Side-chain swaps in an antibody Fv against a DUF4911 protein

The target was a DUF4911 domain-containing protein from Humidesulfovibrio. Its site lay mostly on beta strands and a short loop, mixing hydrophobic side chains with charged ones. All structures and effects on binding were computed rather than measured.

Target sequence: MRSVRMYVRLPRAQVALFRFLLEACEGLALFTSLGSDADGREVLCLRCAPGAEAELRAFLSRARGECGAEMLGCGERCAAPARR

Starting Fv: VH: EVQLQESGPSLVKPSQTLSLTCSVTGDSVTSHGYSWIRKFPGNKLEYMGYIFASGQTMYHPSLKSRISITRDTSKNQHYLQLSSVTTEDTATYYCANYSGEYWGEGTLVTVSA VL: DIVLTQSPATLSVTPGDSVSLSCRASQSVSSDLHWYQQKSHESPRLLIKYATTLISGIPSRFSGSGSGTDFTLSINSVETEDFGMYFCQQDRRFPFTFGGGTKLEIK

The two are predicted to dock like this:
Amino acid sequence: MRSVRMYVRLPRAQVALFRFLLEACEGLALFTSLGSDADGREVLCLRCAPGAEAELRAFLSRARGECGAEMLGCGERCAAPARR
Amino acid sequence: EVQLQESGPSLVKPSQTLSLTCSVTGDSVTSHGYSWIRKFPGNKLEYMGYIFASGQTMYHPSLKSRISITRDTSKNQHYLQLSSVTTEDTATYYCANYSGEYWGEGTLVTVSA
Amino acid sequence: DIVLTQSPATLSVTPGDSVSLSCRASQSVSSDLHWYQQKSHESPRLLIKYATTLISGIPSRFSGSGSGTDFTLSINSVETEDFGMYFCQQDRRFPFTFGGGTKLEIK
């Protein structure tokens, strides 16, 4: 099963809230912490089915305001804002 | 003190795979992430890819079909492989730690027939 | 990709002059902008992390300012060892990118 991977960075103190909000979107994505960098921010790997990528991006847009979560990048080919 | 050292062949023929090793001392390759960066003739720097402490990777989109960054945790080393090289891949290759505070000395790789 | 545009490309000065180097990002990088120095035949040396934080061991004549899209590296009273290339770099969004560099050279 091929999954879409997104890497998200947020303040370490906000990881619990982020997890809680993501879990409320049952089945949307799994996450794994990849650790903190030196500035107290945590990097998470989110994995979702390819069909859920747009929904995951909408979730992340909301999480930016609520948790300070920013998408750092993708590990798999993602649907870019413009299709090619 | 963290120290990084690149090693590998300095001359590679077109269409072959460029393979480099980054040897790390003073830190564990499983504790922090590491980067591969190259500097082209003309002082242009390109961030090629990043390997997280977990072993997961992010690759520059333009390199994604040709690049592999891996590690050997028992030897405390990271590896860069870049397949199907052309003369445009001639550059000085660096490894660096996650914060950018520690860089290897760099190794010039020339791609020439 | 986030493009970092550095200006000027070359800055010719006399030791003792104070200078400012500009880095402009094509979209906001917040404070995830870092400054490096690279002299001939050396590896890049991190000077400033997160736009403004001076790295331990870097002389206090170096300082950084800015956030979002406009950033400045300032050198108060340039010394002879400061001549070389200066690069900004962002790690807000992958692919991480470098600016094209500013060459600081003796007049």

Numbering is sequential along each chain, and residues without a VH or VL label are the target's. Initially, CDR-H2 rested on Y7, L34 and V43, CDR-H3 met D37 and A38, and VL reached R9, D39, R41, E70 and L72. Each mutant was compared with the parent sequence, the best design up to that point, and its swaps were carried forward only where stated.

1. The first mutant combined Q to Y at VH position 56 with Y to S at VH position 98. The glutamine, in CDR-H2, had hydrogen-bonded to Y7 and touched C45; the tyrosine, in CDR-H3, had rested against D37 and A38. The predicted verdict was improved binding, and both swaps were kept. In a shifted pose, VH Y56 lay against L34 and A79 to P81, VH S98 bonded to the A38 backbone, and VH S54 paired backbones with L34. Neither swap could be credited alone.

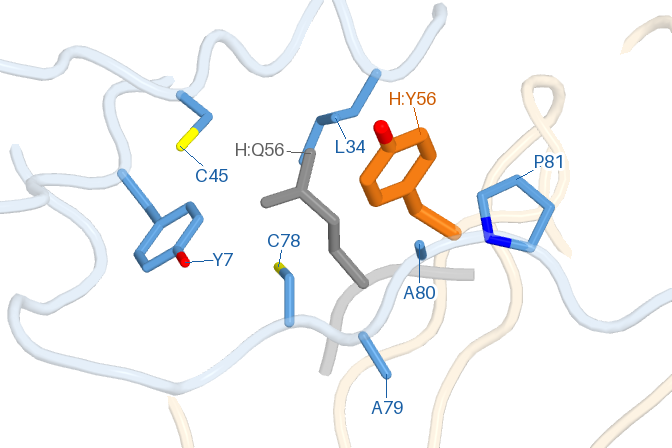
Q to Y at VH 56, with the old side chain gray, the new one orange and target residues, including Y7, L34 and P81, blue. Only one of the repeated predictions is pictured each time, with dashes for its possible hydrogen bonds; a bond that most other predictions lack is treated as absent in the text.

2. S to N at VH position 98 replaced the serine that touched D37 and bonded to the A38 backbone. The computed affinity trailed that of the parent sequence by a wide margin. The asparagine bonded to the G75 backbone instead, and the pose shifted, losing the backbone pairing with L34. The longer side chain probably fitted poorly beside the target loop.

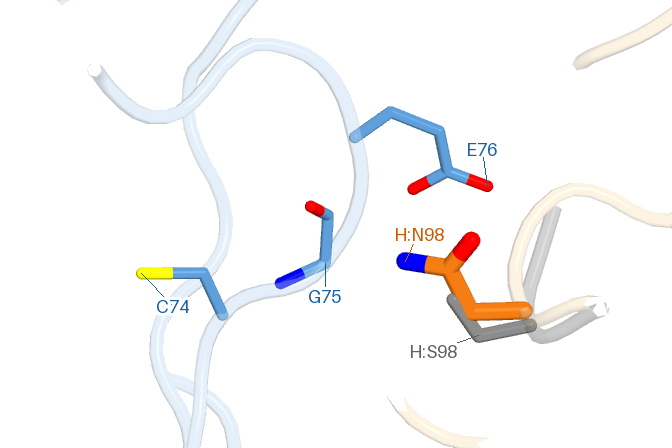
S to N at VH 98 near C74, G75 and E76, with the old binder laid onto the new pose.

3. CDR-L3 received D to S at VL position 91 and F to W at VL position 94. The aspartate had formed salt bridges with R9 and R41, and the phenylalanine had paired backbones with L72. Against the target, these swaps made for a far worse predicted binder. Both positions kept their backbone hydrogen bonds, but the salt bridges disappeared. Lost charge, the bulkier indole or both could have been responsible.

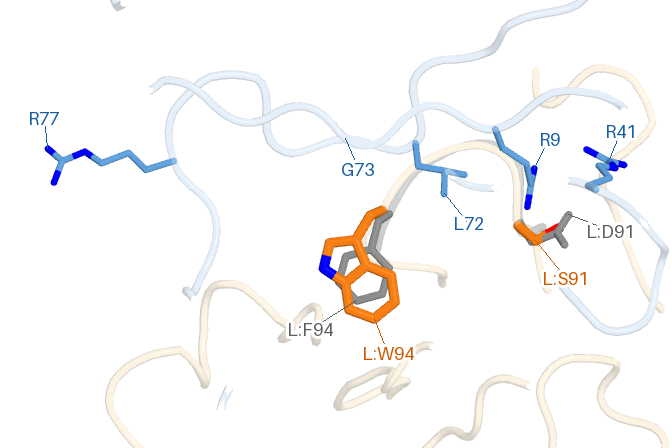
D to S at VL 91 and F to W at VL 94, with R9, R41 and L72.

4. S to T at VH position 98 came with S to D at VH position 99. The first serine had bonded to the A38 backbone, while the second only grazed A38 and D39. Set against the parent sequence, this mutant was modelled as a weaker binder. It adopted a different pose, with VH T98 on G75 and VH D99 beside the like-charged E76. An added acid may also have been unwelcome near D37 and D39.

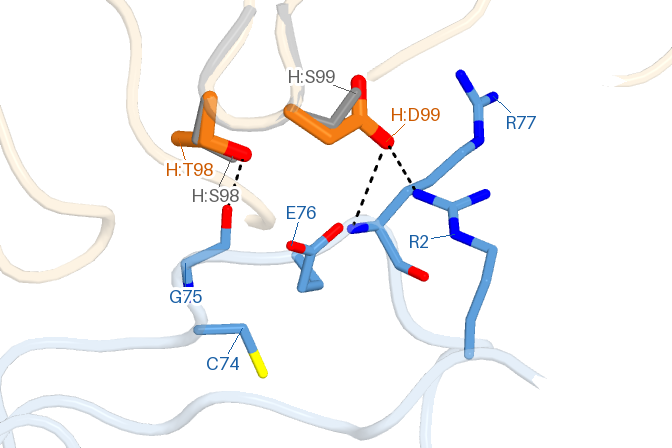
S to T at VH 98 and S to D at VH 99 near G75 and E76, with the old binder laid onto the new pose.

5. A to P at VH position 53 altered a CDR-H2 residue that scarcely reached L34, G35 and S36. The swap rendered the Fv about as potent at binding as before, according to the prediction. The pose was nevertheless different, with the proline against G73 and C74, so a similar outcome need not mean a similar interface.

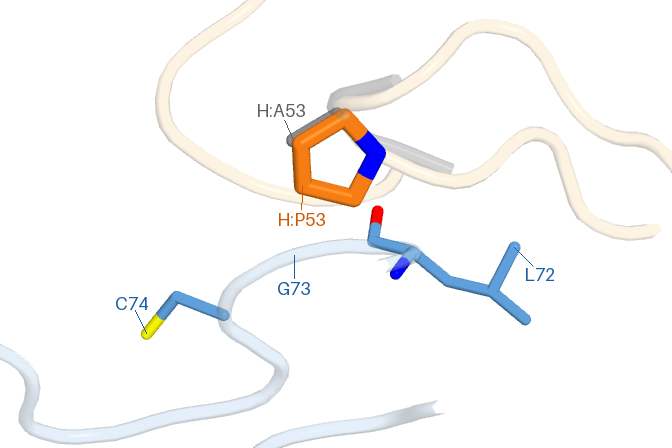
A to P at VH 53 near L72, G73 and C74, with the old binder laid onto the new pose.

6. G to Y at VH position 33, in CDR-H1, was paired with A to P at VH position 53. The glycine had only brushed S36, and the alanine L34 to S36. Under this mutant, interaction with the target was predicted to be favoured, and both swaps were kept. VH Y33 paired backbones with S36 and leaned on D37, VH P53 sat on G35, and VH Y56 gained a hydrogen bond to R5. Since proline alone had brought no gain, the tyrosine seemed necessary, perhaps working with it to seat VH along the strand.

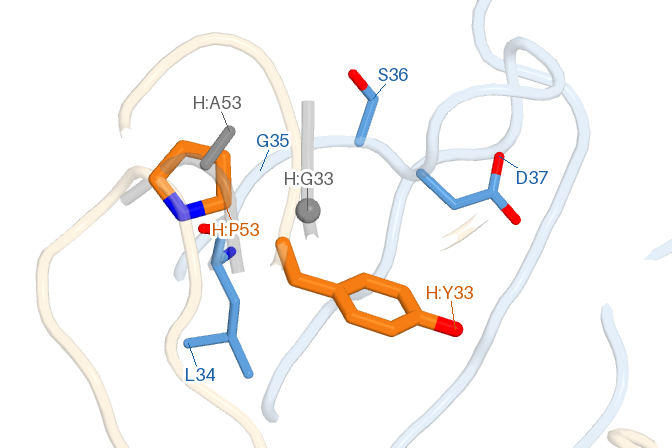
G to Y at VH 33 and A to P at VH 53, beside L34, G35, S36 and D37.

7. F to E at VH position 52 accompanied R to Y at VL position 92. The phenylalanine had covered L34 and V43; the arginine had formed a salt bridge with E70 and bonded to the M71 backbone. The computed verdict was greatly reduced binding. No reliable pose emerged, but placing a charge on a hydrophobic patch and removing a salt bridge were both plausible costs.

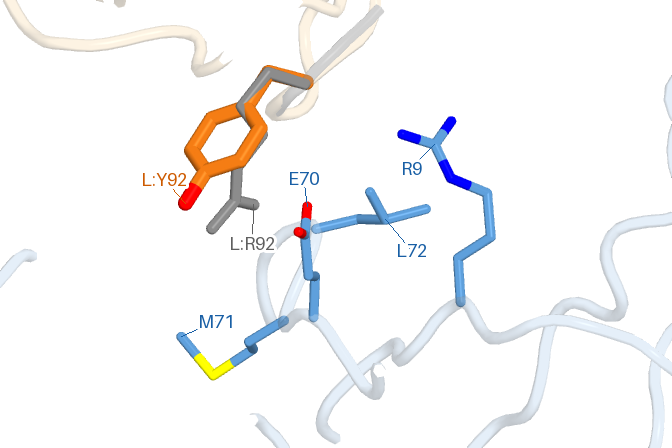
R to Y at VL 92 near R9, E70 and M71, with the mutant laid onto the earlier design's pose.

8. S to K at VH position 31 changed a CDR-H1 residue in marginal contact with S36. The predicted affinity roughly equalled that of the parent sequence. The lysine hardly reached S36 either, suggesting that this position lay too far out to matter.

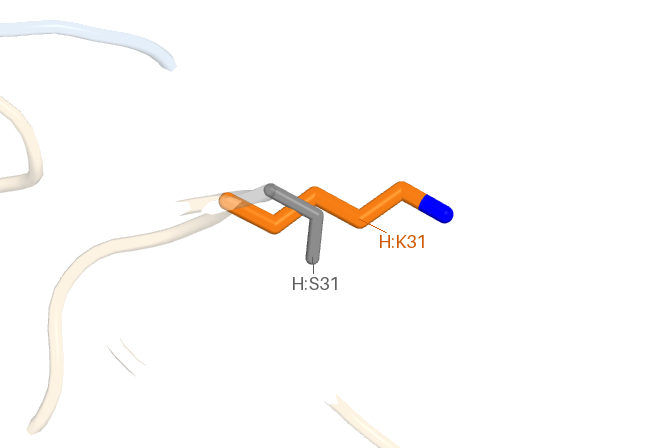
S to K at VH 31, with no target residue near enough to draw.

9. Y to D at VH position 56 replaced a tyrosine that lay against Y7 and L34 and hydrogen-bonded to R5 and Y7. Against the target, the swap made for a worse binder in the model. The aspartate retained only the L34 contact, apparently being too short to reach the tyrosine's other partners.

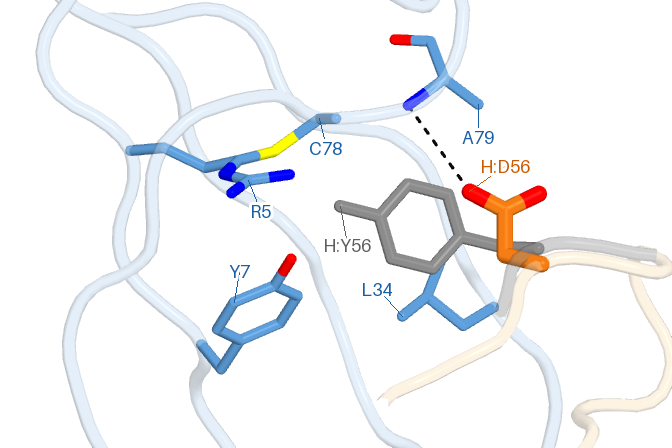
Y to D at VH 56, with R5, Y7 and L34.

10. H to N at VH position 32 was joined by M to F at VH position 58. The histidine had touched D37 and A38, and the methionine Y7. Set against the parent sequence, this mutant was predicted to be a roughly equivalent binder. Both replacements preserved those contacts, which may explain the tolerance, although VH Y33 lost its backbone bond with S36.

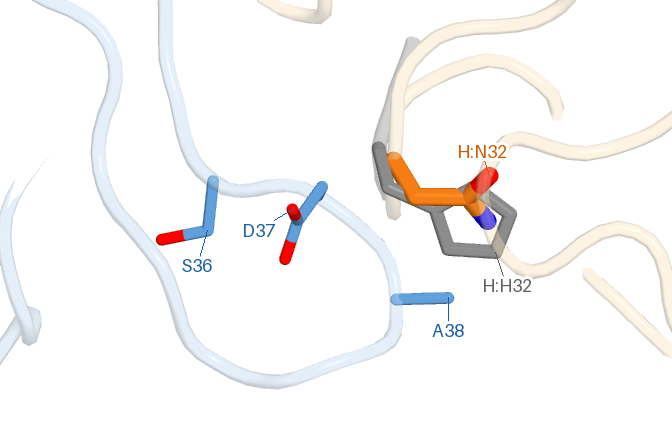
H to N at VH 32, with S36, D37 and A38.

11. CDR-H2 received F to I at VH position 52 and S to L at VH position 54. The phenylalanine had rested on L34 and V43, and the serine had made hydrogen bonds to the L34 backbone. The swaps rendered the Fv far less potent in predicted binding. The complex could not be modelled with confidence. Both newcomers were hydrophobic, so the ring's shape or the serine's small, polar side chain probably mattered.

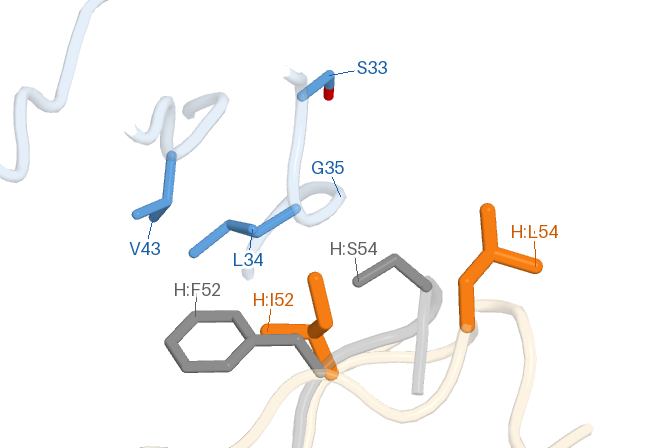
F to I at VH 52 and S to L at VH 54 near L34 and V43, with the mutant laid onto the earlier design's pose.

12. H to I at VH position 32 came with Y to D at VH position 56. The histidine had contacted D37 and A38, and the tyrosine R5, Y7 and L34. Under this mutant, interaction was predicted to be essentially unaffected. The isoleucine kept the histidine's partners, the aspartate touched only L34, and VH S54 lost one bond to L34. These contacts did not explain why the aspartate was tolerated here.

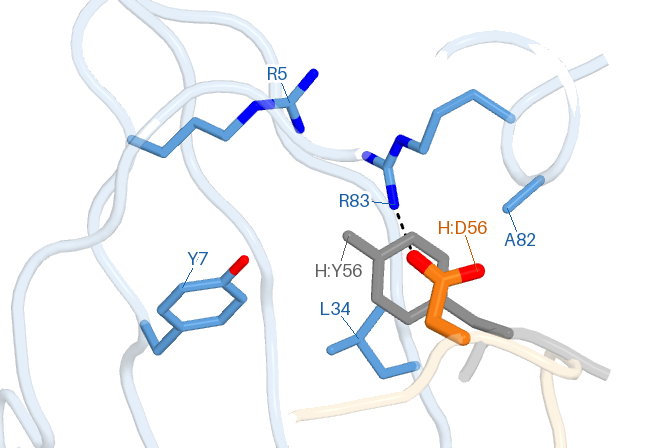
Y to D at VH 56, with R5, Y7, L34 and R83.

13. F to L at VL position 94 changed a residue that lay against Y7 and L72 and paired backbones with L72. The predicted verdict was improved binding, and the swap was kept. Leucine made the same contacts, leaving the gain without an obvious cause; a smaller, more flexible hydrophobic group may simply have fitted better.

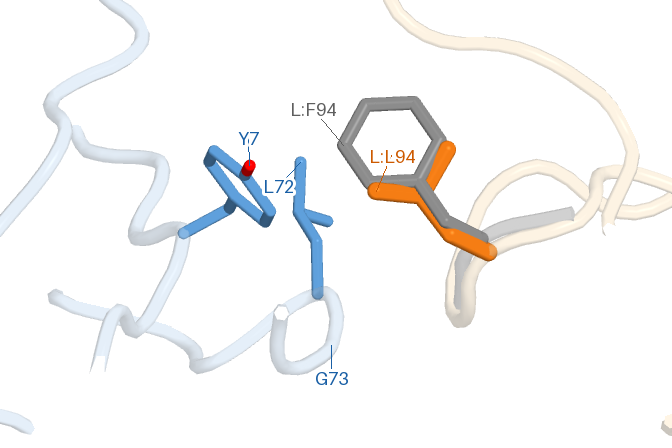
F to L at VL 94, with Y7, L72 and G73.

14. S to F at VH position 31 accompanied D to G at VL position 32. The serine had skimmed S36, while the aspartate, in CDR-L1, had formed salt bridges with R9 and R41. The computed affinity about matched that of the parent sequence. The phenylalanine stayed peripheral and the glycine made no stable contact. VL D91, which engaged the same arginines, perhaps made the lost bridges dispensable.

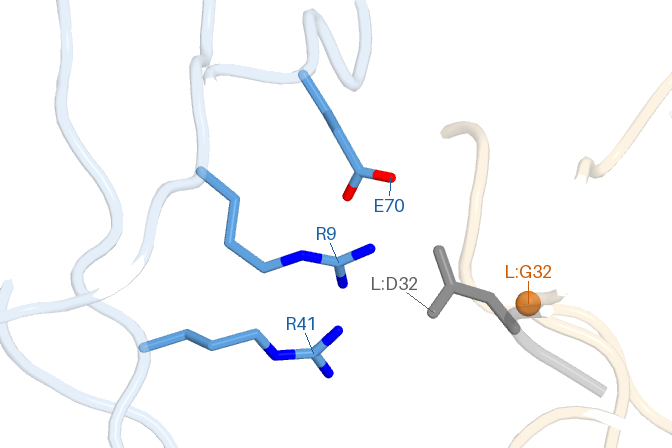
D to G at VL 32, with R9, R41 and E70.

15. Y to M at VH position 56 was combined with D to Y at VL position 91. The old tyrosine had hydrogen-bonded to R5 and Y7, and the aspartate had paired with R9 and R41. Against the target, the swaps made for a much worse predicted binder. VH M56 touched L34 and P81, while VL Y91 lay on R9 and bonded to D37. These contacts apparently could not replace the polar ones lost on both chains.

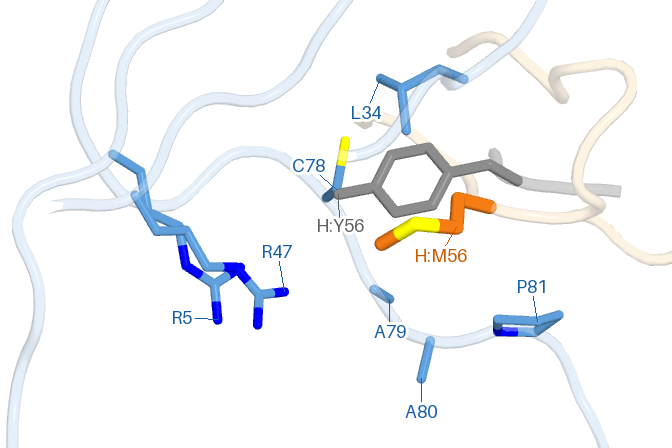
Y to M at VH 56, with R5, L34 and P81.

16. Y to D at VH position 56 was paired with R to F at VL position 93. The tyrosine had engaged R5, Y7 and L34, and the arginine, in CDR-L3, had bonded to the M71 backbone. Set against the parent sequence, the mutant was modelled as a comparable binder. The aspartate held only L34 and the phenylalanine hardly met M71 or L72, so the contacts offered no reason for the tolerance.

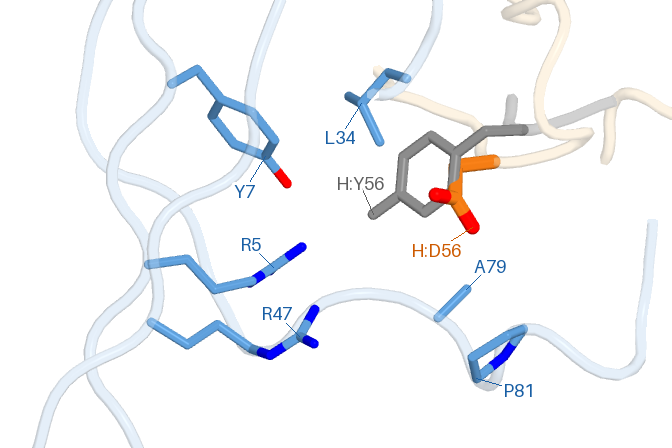
Y to D at VH 56, with R5, Y7, L34 and R47.

17. D to S at VL position 91, this time alone, replaced an acidic partner of R9 and R41. The swap left the Fv neither clearly more nor less potent in predicted binding. The serine kept the backbone bond to R9 but lost the salt bridges, and VL R92 let go of E70. This pointed to tryptophan, or the combination, as the problem in mutant 3, although the parent sequence had since changed.

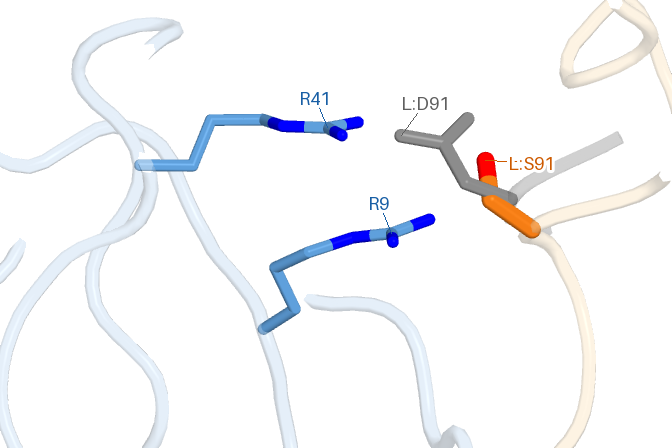
D to S at VL 91, with R9 and R41.

18. R to I at VL position 93 replaced the arginine that bonded to the M71 backbone. Under this mutant, interaction was expected to be largely unaffected. The isoleucine only grazed M71 and L72, suggesting that the bond contributed little.

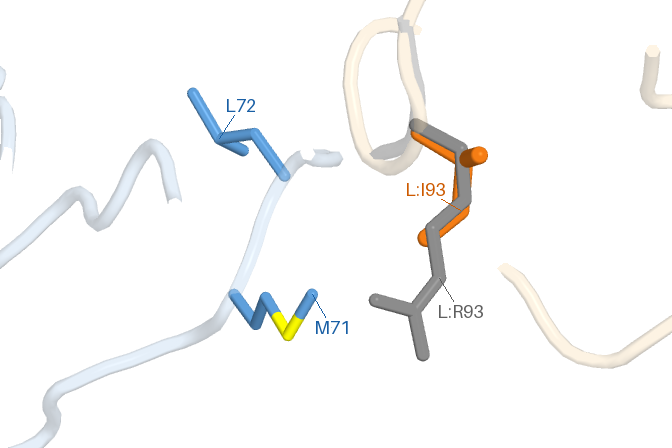
R to I at VL 93, with M71 and L72.

The best design was mutant 13, carrying VH Y33, P53, Y56 and S98 together with VL L94. It was predicted to bind far better than the starting Fv, and its interface was modelled with confidence.

Final Fv: VH: EVQLQESGPSLVKPSQTLSLTCSVTGDSVTSHYYSWIRKFPGNKLEYMGYIFPSGYTMYHPSLKSRISITRDTSKNQHYLQLSSVTTEDTATYYCANSSGEYWGEGTLVTVSA VL: DIVLTQSPATLSVTPGDSVSLSCRASQSVSSDLHWYQQKSHESPRLLIKYATTLISGIPSRFSGSGSGTDFTLSINSVETEDFGMYFCQQDRRLPFTFGGGTKLEIK

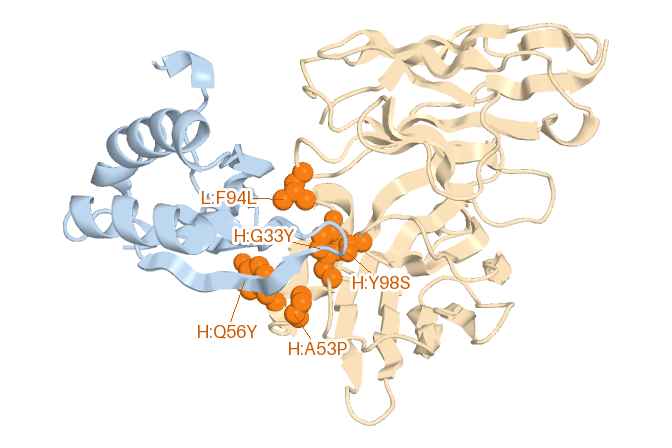
The final complex, with the target pale blue, the binder pale orange and side chains that differ from the start as orange spheres.

The predictions favoured a binder that hydrogen-bonded to the target's backbone on both sides of the site: VH S54 and VH Y33 at L34 and S36, and VL L94 at L72. On VH, they preferred tyrosine at 33 alongside proline at 53, and a small serine at 98 beside D37 and A38. Phenylalanine at VH 52, over L34 and V43, and serine at VH 54 appeared worth preserving, though each was changed only in a double mutant. Tyrosine at VH 56 reached R5 and Y7, but aspartate was tolerated there in two combinations.

On VL, the predictions favoured leucine over an aromatic ring at 94. Acids at VL 32 and VL 91 complemented R9 and R41, although either could apparently be spared, and VL R92 complemented E70. VH 31, VH 32 and VL 93 accepted varied side chains without predicted gain. The clearest swap to avoid was asparagine at VH 98. On the less direct evidence of paired swaps, the predictions also discouraged threonine there, acids at VH 52 or VH 99, and added bulk at VH 54, VL 91 or VL 94.